# Side-chain changes in a nanobody designed against a flatworm cupin domain

The starting design is a nanobody of 118 residues, modelled against a face of strands and loops on a cupin type-2 domain-containing protein from Platyhelminthes.

Target: MVRLFTSCSCRLSPPFEFHSSTMANMADFQIDKWVPETDGQLNESNMIAKLKSQGYRKDAVYTFPAGTSFPDHSHSVDKKDVVVSGNLSFTMLGKEVILGPGDMLYVPKGVKHSACVLDQDVRFIDCSKA

Starting design: QVQLVESGGGLVQAGGSLRLSCAASRSTFPILLMGWYRQAPGKQRELVADIFVFGDTNYADSVKGRFTIARDNAKNTAYLQMNSLKPEDTAVYYCNAQHSGRVLINLWGQGTQVTVSS

The two are predicted to dock like this:
């Protein structure tokens, strides 16, 4: 059982909500799920290969300790937030989703978002579409 | 407790260069944002440049094209390369870092004097 509300420090940076975004963008996150039959074994190398086939460049790979909190921020390019291992709570446009191993979340440029590493360290691929 | 160690200031002639360094001590949690503010006598402290853990940078308009901020995440160290220095860049430069954990903490260095002579 993931204890999202008791162990995560993301509450230090609550989601910011815009009037104009409540109707159009709150419904869905765009998340690619890992499909072993087409994607192969779930590992860092295969995930990087899939990202490259989608036109994304790997910028870096990180390991963030459990409890790490990322305040609201945005990027000047389209990105994907990619979890190799662990679980990452991600908040954007007033909605929260939990990313797990194999998940690849599309993050549009200019859109503010925050995140929290939950009960386990997260191995994370930072990547951009130029 | 995270400590910031600053270095690299001094006296330089106009048109010259200096490089500031700011090293954060070892921490369980990453240093998310690192950067410099500066304060000249009689003026308010102002942002010069900062850099996020993922590499995103922000610069004051007065330094764009002349200053470059970079970081080495393995060393928890940020660097500010200051080129084409002007007398108006004279100030005390303060390293600033945002430490992430259960609470978000802002940390300030003790300040480094940069003096640009005409």
């Amino acid at each position: 059982m993931v204890r999202l509300f008791t162990s995560c420090s993301c509450r230090l940076s609550p989601p910011f909500e815009f009037h104009s975004s409540t109707m159009a963008n709150m419904a869905d996150f765009q998340i690619d799920k890992w499909v072993p039959e087409t994607d192969g074994q779930l590992n860092e190398s295969n995930m990087i290969a899939k990202l490259k086939s989608q036109g994304y460049r790997k910028d870096a790979v990180y390991t963030f300790p459990a409890g790490t909190s990322f305040p609201d921020h945005s990027h000047s390019v389209d990105k994907k937030d990619v979890v190799v291992s662990g679980n990452l709570s991600f908040t954007m446009l007033g909605k929260e989703v939990i990313l797990g191993p194999g998940d690849m979340l599309y993050v549009p440029k200019g859109v503010k978002h925050s995140a929290c590493v939950l009960d386990q360290d997260v191995r994370f691929i930072d990547c951009s579409k130029a | 407790q995270v400590q910031l160690v600053e270095s690299g200031g001094g006296l330089v002639q106009a048109g010259g260069s200096l490089r500031l360094s700011c090293a954060a001590s070892r921490s369980t949690f990453p240093i998310l944002l690192m950067g410099w503010y500066r304060q000249a006598p009689g003026k308010q402290r102002e942002l010069v440049a900062d850099i996020f853990v993922f590499g995103d940078t922000n610069y004051a308009d007065s330094v764009k094209g002349r200053f470059t901020i970079a970081r080495d995440n393995a060393k928890n160290t940020a660097y500010l390369q200051m080129n084409s220095l002007k007398p108006e860049d004279t100030a005390v430069y303060y390293c600033n870092a945002q430490h992430s954990g259960r609470v978000l903490i802002n940390l300030w260095g003790q300040g480094t004097q940069v003096t640009v002579s005409s």

Numbering is sequential along each chain and follows no antibody scheme. All structures, and all judgments of whether a change raises, lowers or preserves binding, come from computation rather than measurement.

In the binder's CDR1, Phe29, Pro30 and Leu32 rest on the target stretch from Phe64 to Phe70. In CDR2, Phe54 lies against target Tyr62, Phe64, Phe70, His75, Phe124 and Asp126. Nearby, Phe52 meets target His73, the Val53 backbone hydrogen-bonds to target Tyr62, and Asp56 hydrogen-bonds to target His75. In CDR3, Ser100 hydrogen-bonds to the backbone of target Ser69.

All changes are to the binder. Each mutant is made from and compared with the working design, the best found so far.

## 1. Phe29 and Phe54

Following the changes of phenylalanine 29 to histidine and phenylalanine 54 to valine, the complex shows severely impaired predicted binding. No reliable binding geometry emerges. Histidine brings polarity to the contact with target Gly67 and Thr68, while valine is probably too short to reach the aromatic residues surrounding Phe54.

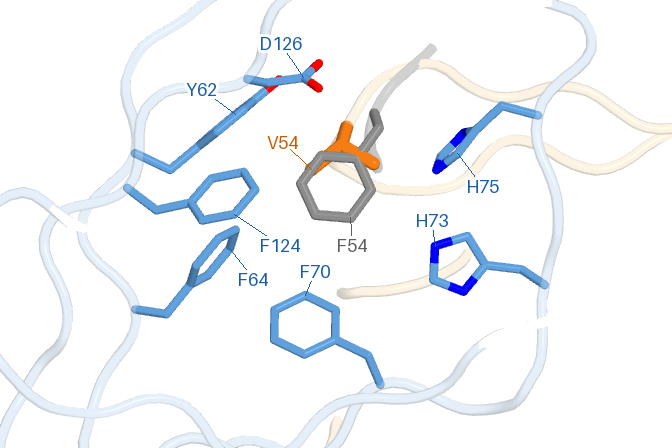
Phenylalanine 54 to valine near target Tyr62, Phe64, Phe70 and Phe124, with the old side chain gray, the new one orange and target residues blue. Throughout, dashed lines are the polar contacts of just the one model drawn; the text counts only contacts that most of the models share.

## 2. Leu32 and Phe54

Carrying leucine 32 to tryptophan and phenylalanine 54 to arginine, the nanobody is predicted to bind far more weakly, and it cannot be placed with confidence. Tryptophan may crowd target Phe70, which Leu32 touches. Arginine brings a charge into largely aromatic surroundings, despite the possible partner in target Asp126.

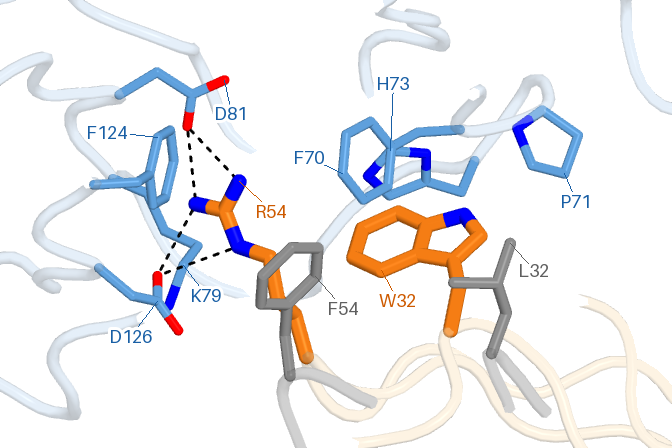
Leucine 32 to tryptophan and phenylalanine 54 to arginine near target Phe70, Asp81, Phe124 and Asp126.

## 3. Pro30 and Phe54

With proline 30 changed to serine and phenylalanine 54 to leucine, the complex is expected to be much less stable. Its arrangement becomes uncertain. Pro30 lies against target Phe64, Pro65 and Thr68, and serine offers less nonpolar surface and rigidity. Leucine remains hydrophobic but lacks a flat ring.

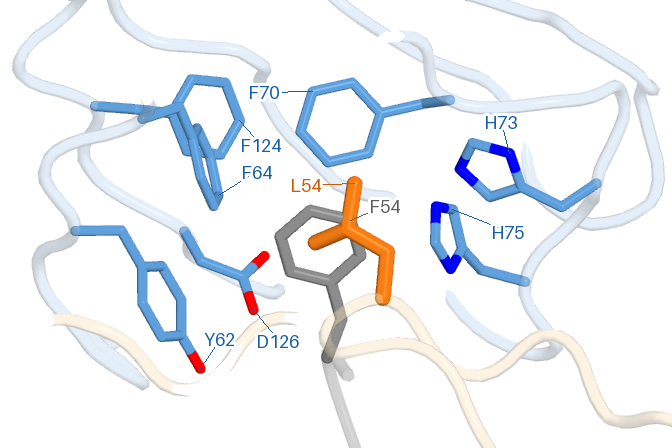
Phenylalanine 54 to leucine near target Tyr62, Phe64, Phe70 and His75.

## 4. Phe52 and Phe54

The binder is altered by phenylalanine 52 to threonine and phenylalanine 54 to isoleucine. Its modelled grip loosens greatly, leaving no dependable placement. Two rings give way to smaller, branched side chains, which probably cover target His73 and the aromatic cluster poorly.

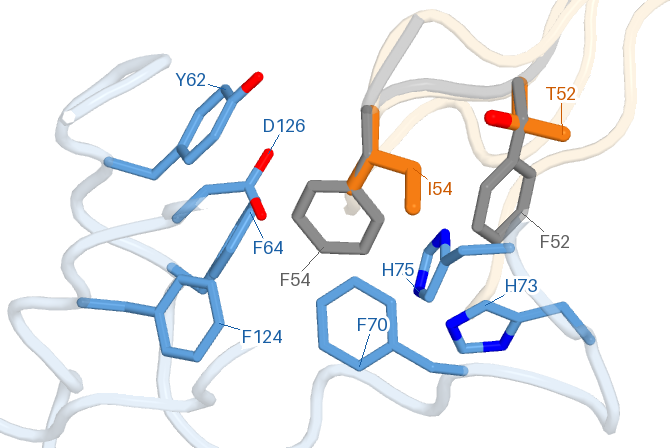
Phenylalanine 52 to threonine and phenylalanine 54 to isoleucine, overlaid on the earlier pose, near target Phe70, His73 and Phe124.

## 5. Phe52 and Phe54

Introduced together, phenylalanine 52 to serine and phenylalanine 54 to glycine severely compromise predicted affinity. The model finds no convincing complex. Serine offers target His73 little surface, and glycine leaves no side chain for the aromatic cluster, so much of CDR2's packing is presumably gone.

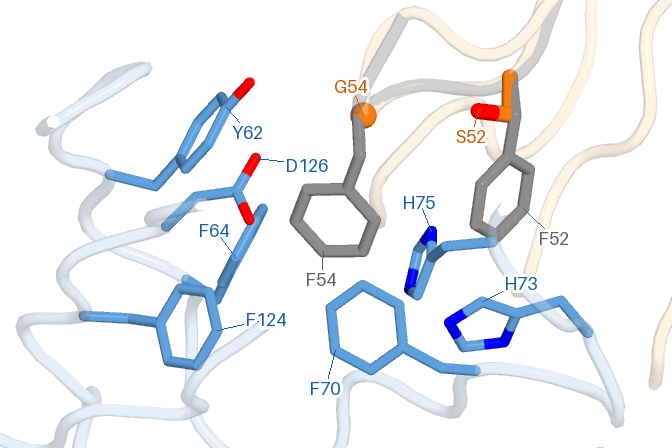
Phenylalanine 52 to serine and phenylalanine 54 to glycine, overlaid on the earlier pose, near target Tyr62, Phe70 and His73.

## 6. Val53 and Leu104

The computed effect of valine 53 to isoleucine and leucine 104 to isoleucine on binding is favorable. Ile53 keeps the backbone hydrogen bond to target Tyr62 and, one carbon larger, also packs against that residue. In CDR3, Leu104 has no persistent contact, whereas Ile104 reaches target Phe5 and Pro71. Either addition of nonpolar contact could explain the gain. Both changes enter the working design.

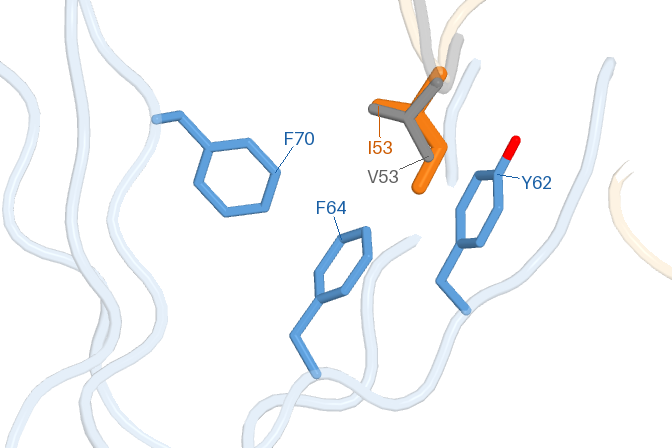
Valine 53 to isoleucine near target Tyr62, Phe64 and Phe70.

## 7. Phe54 and Ser100

After phenylalanine 54 to asparagine and serine 100 to tyrosine, predicted binding falls sharply. No trustworthy geometry remains. A small polar amide is a poor substitute among the target's rings, and tyrosine is probably too long to reproduce Ser100's hydrogen bond to the target Ser69 backbone.

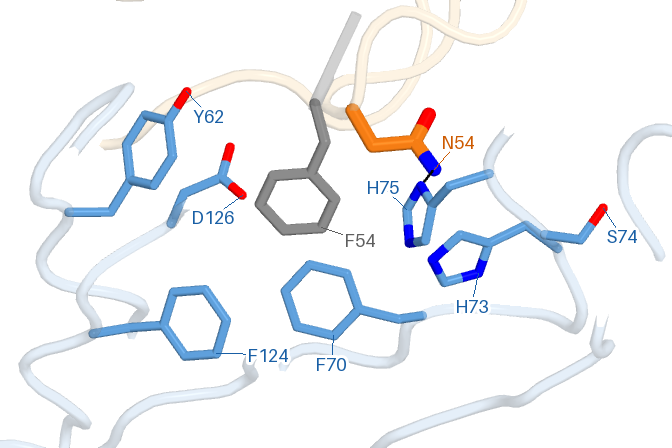
Phenylalanine 54 to asparagine near target Tyr62, Phe70, His75 and Asp126.

## 8. Asp56 and Gly101

Carrying aspartate 56 to tryptophan and glycine 101 to serine, the mutant is predicted to be a weaker binder than the working design. Trp56 lies against target Pro71 and His73, giving up the hydrogen bond to His75. Ser101 loses the backbone hydrogen bond that glycine makes to target Ser69.

The binder also shifts. Its Phe29 and Pro30 leave target Thr68 and its Leu32 leaves target Phe70, while Phe29 picks up target Thr63, Phe64 and Asp121. The new packing apparently does not repay these losses.

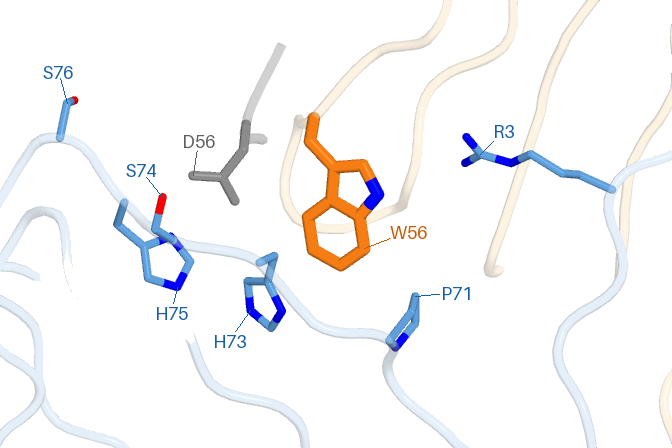
Aspartate 56 to tryptophan near target Pro71, His73 and His75.

## 9. Phe52 and Asp56

If the binder acquires phenylalanine 52 to serine and aspartate 56 to asparagine, the modelled complex is far less stable. Its geometry is unresolved even though Phe54 remains. Serine probably cannot replace the ring against target Leu4 and His73, and asparagine's neutral amide may pair less well with target His75 than a carboxylate does.

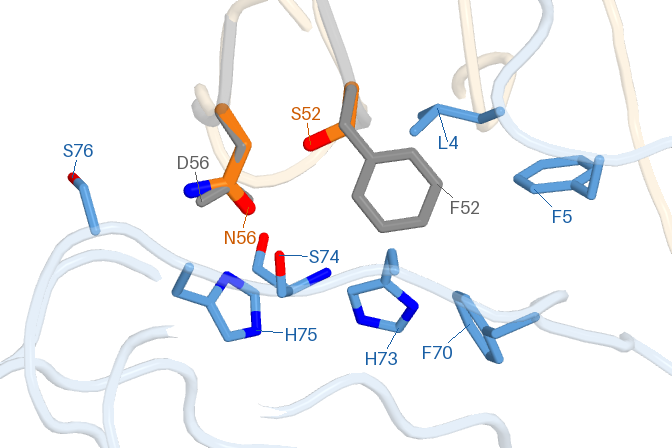
Phenylalanine 52 to serine and aspartate 56 to asparagine, overlaid on the earlier pose, near target Leu4, His73 and His75.

## 10. Phe29 and Leu33

The binder is altered by phenylalanine 29 to methionine and leucine 33 to valine. Its predicted grip stays about the same. Met29 keeps target Pro65 but loses Gly67 and Thr68. Val33 packs against target Phe5, whereas Leu33 only grazes target Leu4.

Elsewhere, binder Leu32 gains target Phe64 and Thr68, and framework Tyr37 hydrogen-bonds to the target Arg3 backbone. These gains seem to offset the loss of Pro30's contact with target Thr68 and of the hydrogen bonds from Ile53 and Asp56. Neither change is kept.

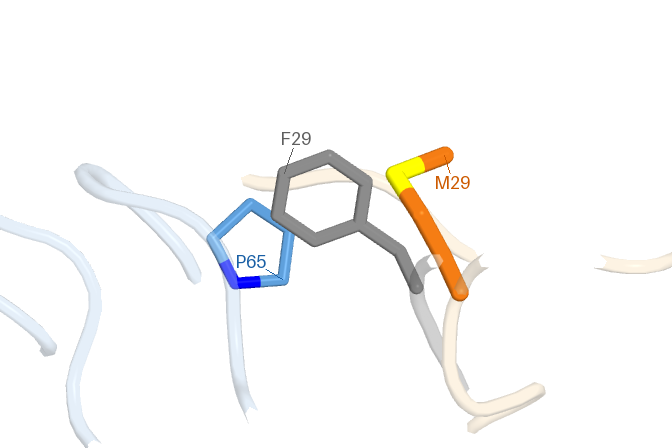
Phenylalanine 29 to methionine beside target Pro65, with the old binder overlaid on the new pose.

## 11. Ile53 and Ser100

Introduced into the binder, isoleucine 53 to glutamate and serine 100 to asparagine give a much poorer predicted affinity. The mutant has no well-defined placement. Glutamate puts a charge where isoleucine packs against target Tyr62, and asparagine may not match serine's short reach to the target Ser69 backbone.

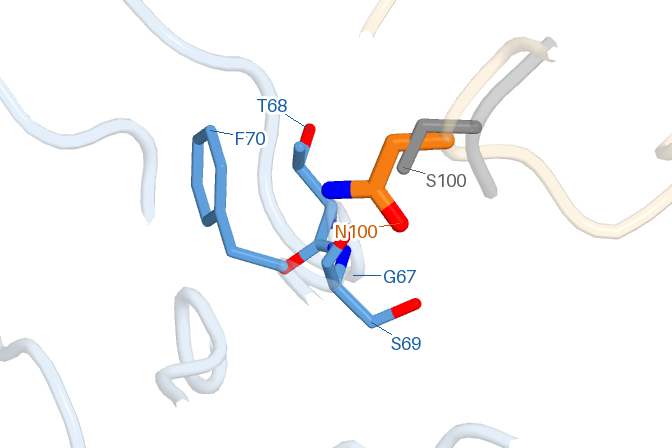
Serine 100 to asparagine, overlaid on the earlier pose, near target Thr68, Ser69 and Phe70.

## 12. Phe29 and Phe54

The computed effect of phenylalanine 29 to glycine and phenylalanine 54 to leucine on binding is strongly detrimental. No credible complex forms. Glycine removes the side chain lying on target Pro65, Gly67 and Thr68. Leucine at 54 gives the same result as in mutant 3 with a different partner change, suggesting that hydrophobicity alone is insufficient there.

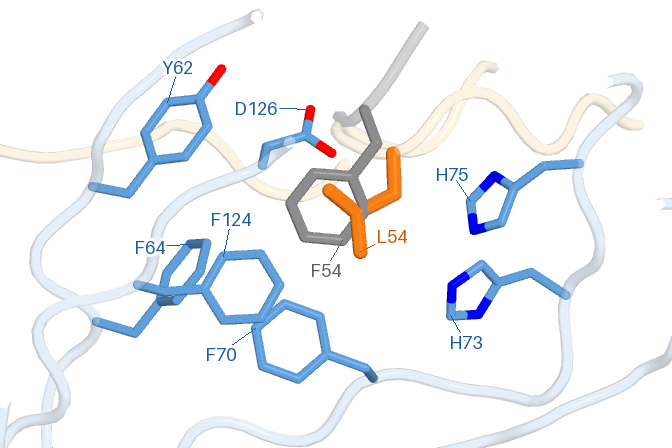
Phenylalanine 54 to leucine near target Phe64, Phe70, Phe124 and Asp126.

## 13. Phe54 and Arg102

Following phenylalanine 54 to tyrosine and arginine 102 to phenylalanine, predicted binding is greatly impaired. The binder's position is again uncertain. Tyrosine keeps the ring, but its hydroxyl may not fit the site. Arg102 only brushes target Cys8, Gly67 and Ser69, yet replacing it removes a charge and could disturb CDR3.

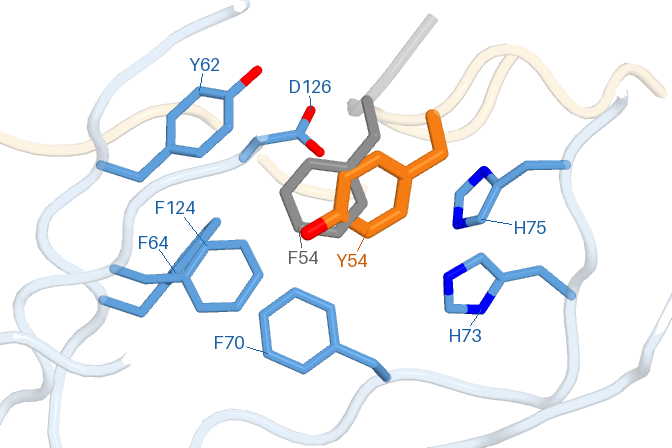
Phenylalanine 54 to tyrosine near target Tyr62, Phe70, Phe124 and Asp126.

## 14. Asn58 and Ile105

Carrying asparagine 58 to glutamate and isoleucine 105 to threonine, the mutant is predicted to bind more strongly than the working design. Neither position, in CDR2 and CDR3 respectively, holds a lasting target contact before or after. Binder Ile53 gains packing against target Phe64, but the contacts do not explain how these changes help. Both are carried forward.

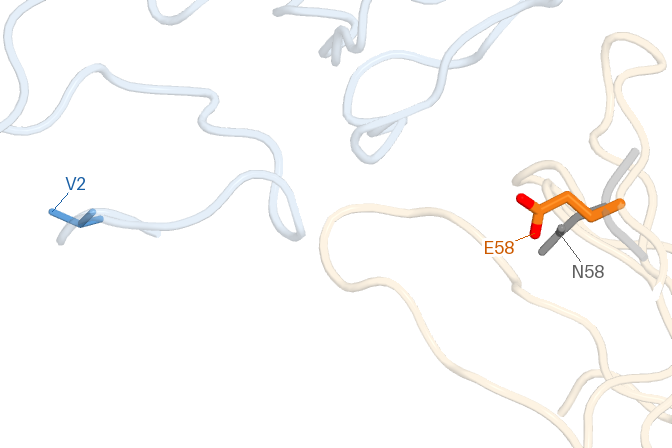
Asparagine 58 to glutamate, shown with target Val2.

## 15. Phe52 and Gln98

With phenylalanine 52 changed to leucine and glutamine 98 to glutamate, the complex is expected to be less stable. Leu52 still meets target His73, and residue 98 in CDR3 still only skims target Pro71. The losses lie elsewhere: binder Thr28, Leu32 and Ile53 part from target Pro65, Pro71 and Phe64, respectively. The smaller side chain or the new charge could be responsible.

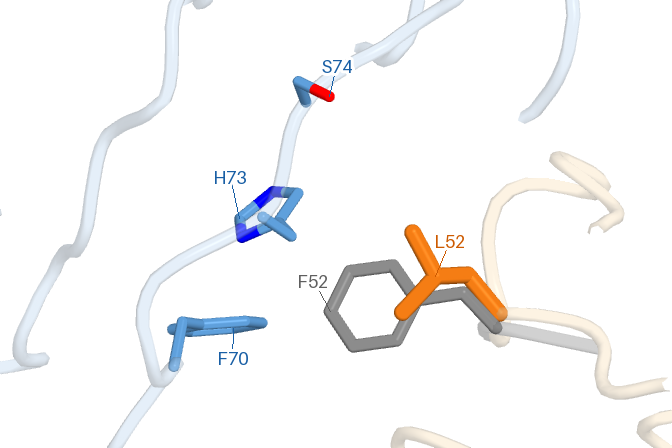
Phenylalanine 52 to leucine near target Phe70, His73 and Ser74.

## 16. Phe52 and His99

The binder is altered by phenylalanine 52 to leucine and histidine 99 to lysine. Its modelled grip tightens. Leu52 keeps target His73 and adds Arg3, and binder Phe54 also reaches target His73. Binder Thr28, Phe29 and Leu32 lose target Pro65, Gly67 and Pro71, respectively. Residue 99 in CDR3 makes no sustained contact in either form.

Because mutant 15 also carries Leu52, the opposite outcomes point to the accompanying changes, although leucine's own contribution is not isolated. Both changes are kept.

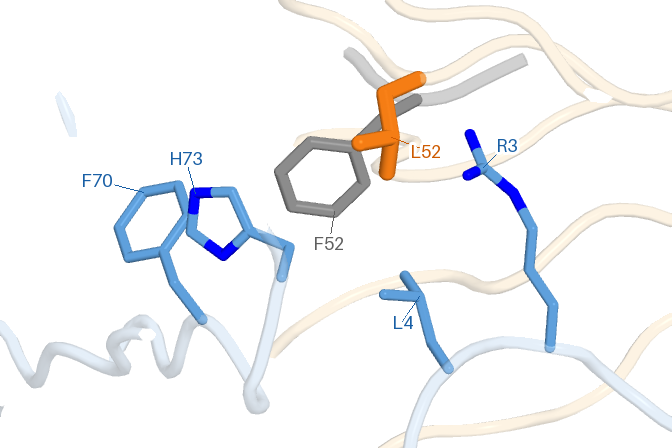
Phenylalanine 52 to leucine near target Arg3, Leu4 and His73.

## The final design

Mutant 16 is the best overall, with a confidently modelled interface and far better predicted binding than the start. It carries Leu52, Ile53, Glu58, Lys99, Ile104 and Thr105.

Final design: QVQLVESGGGLVQAGGSLRLSCAASRSTFPILLMGWYRQAPGKQRELVADILIFGDTEYADSVKGRFTIARDNAKNTAYLQMNSLKPEDTAVYYCNAQKSGRVITNLWGQGTQVTVSS

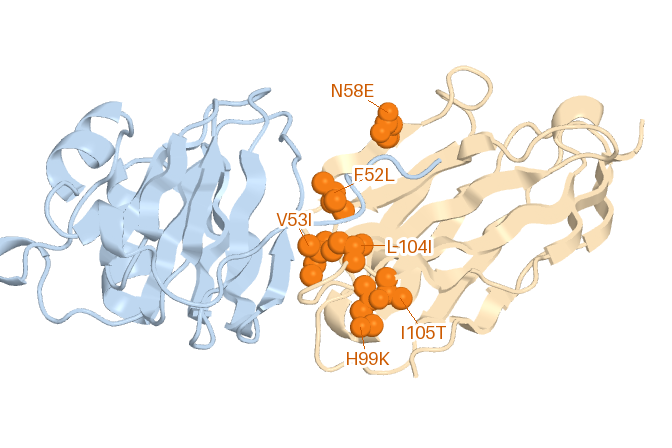
The final complex, with the target pale blue, the binder pale orange and side chains that differ from the start as orange spheres.

## What the target wants from a binder

The predictions favor phenylalanine at binder position 54, set against target Tyr62, Phe64, Phe70, His73 and His75. Every replacement, even tyrosine, accompanies a large predicted loss, although none is tested alone. Around it, they favor nonpolar side chains: leucine or phenylalanine at 52, isoleucine at 53 and 104, and Phe29, Pro30 and Leu32 along the target stretch from Phe64 to Phe70. Methionine at 29 is tolerated alongside Val33.

The favored polar contacts use short residues, with binder Asp56 at target His75 and binder Ser100 and Gly101 at target Ser69. In the final model, the Arg102 backbone also hydrogen-bonds to target Gly67, and framework Asn73 to target Tyr62. Binder Asp50 and Glu58 form salt bridges with target Arg3, suggesting that acidic side chains suit this edge, although the Glu58 bridge is absent when that change first appears.

Within the limits of paired changes, the predictions argue against replacing Phe54, placing small polar residues at 52 or a charge at 53, and enlarging residues 56, 100 or 101.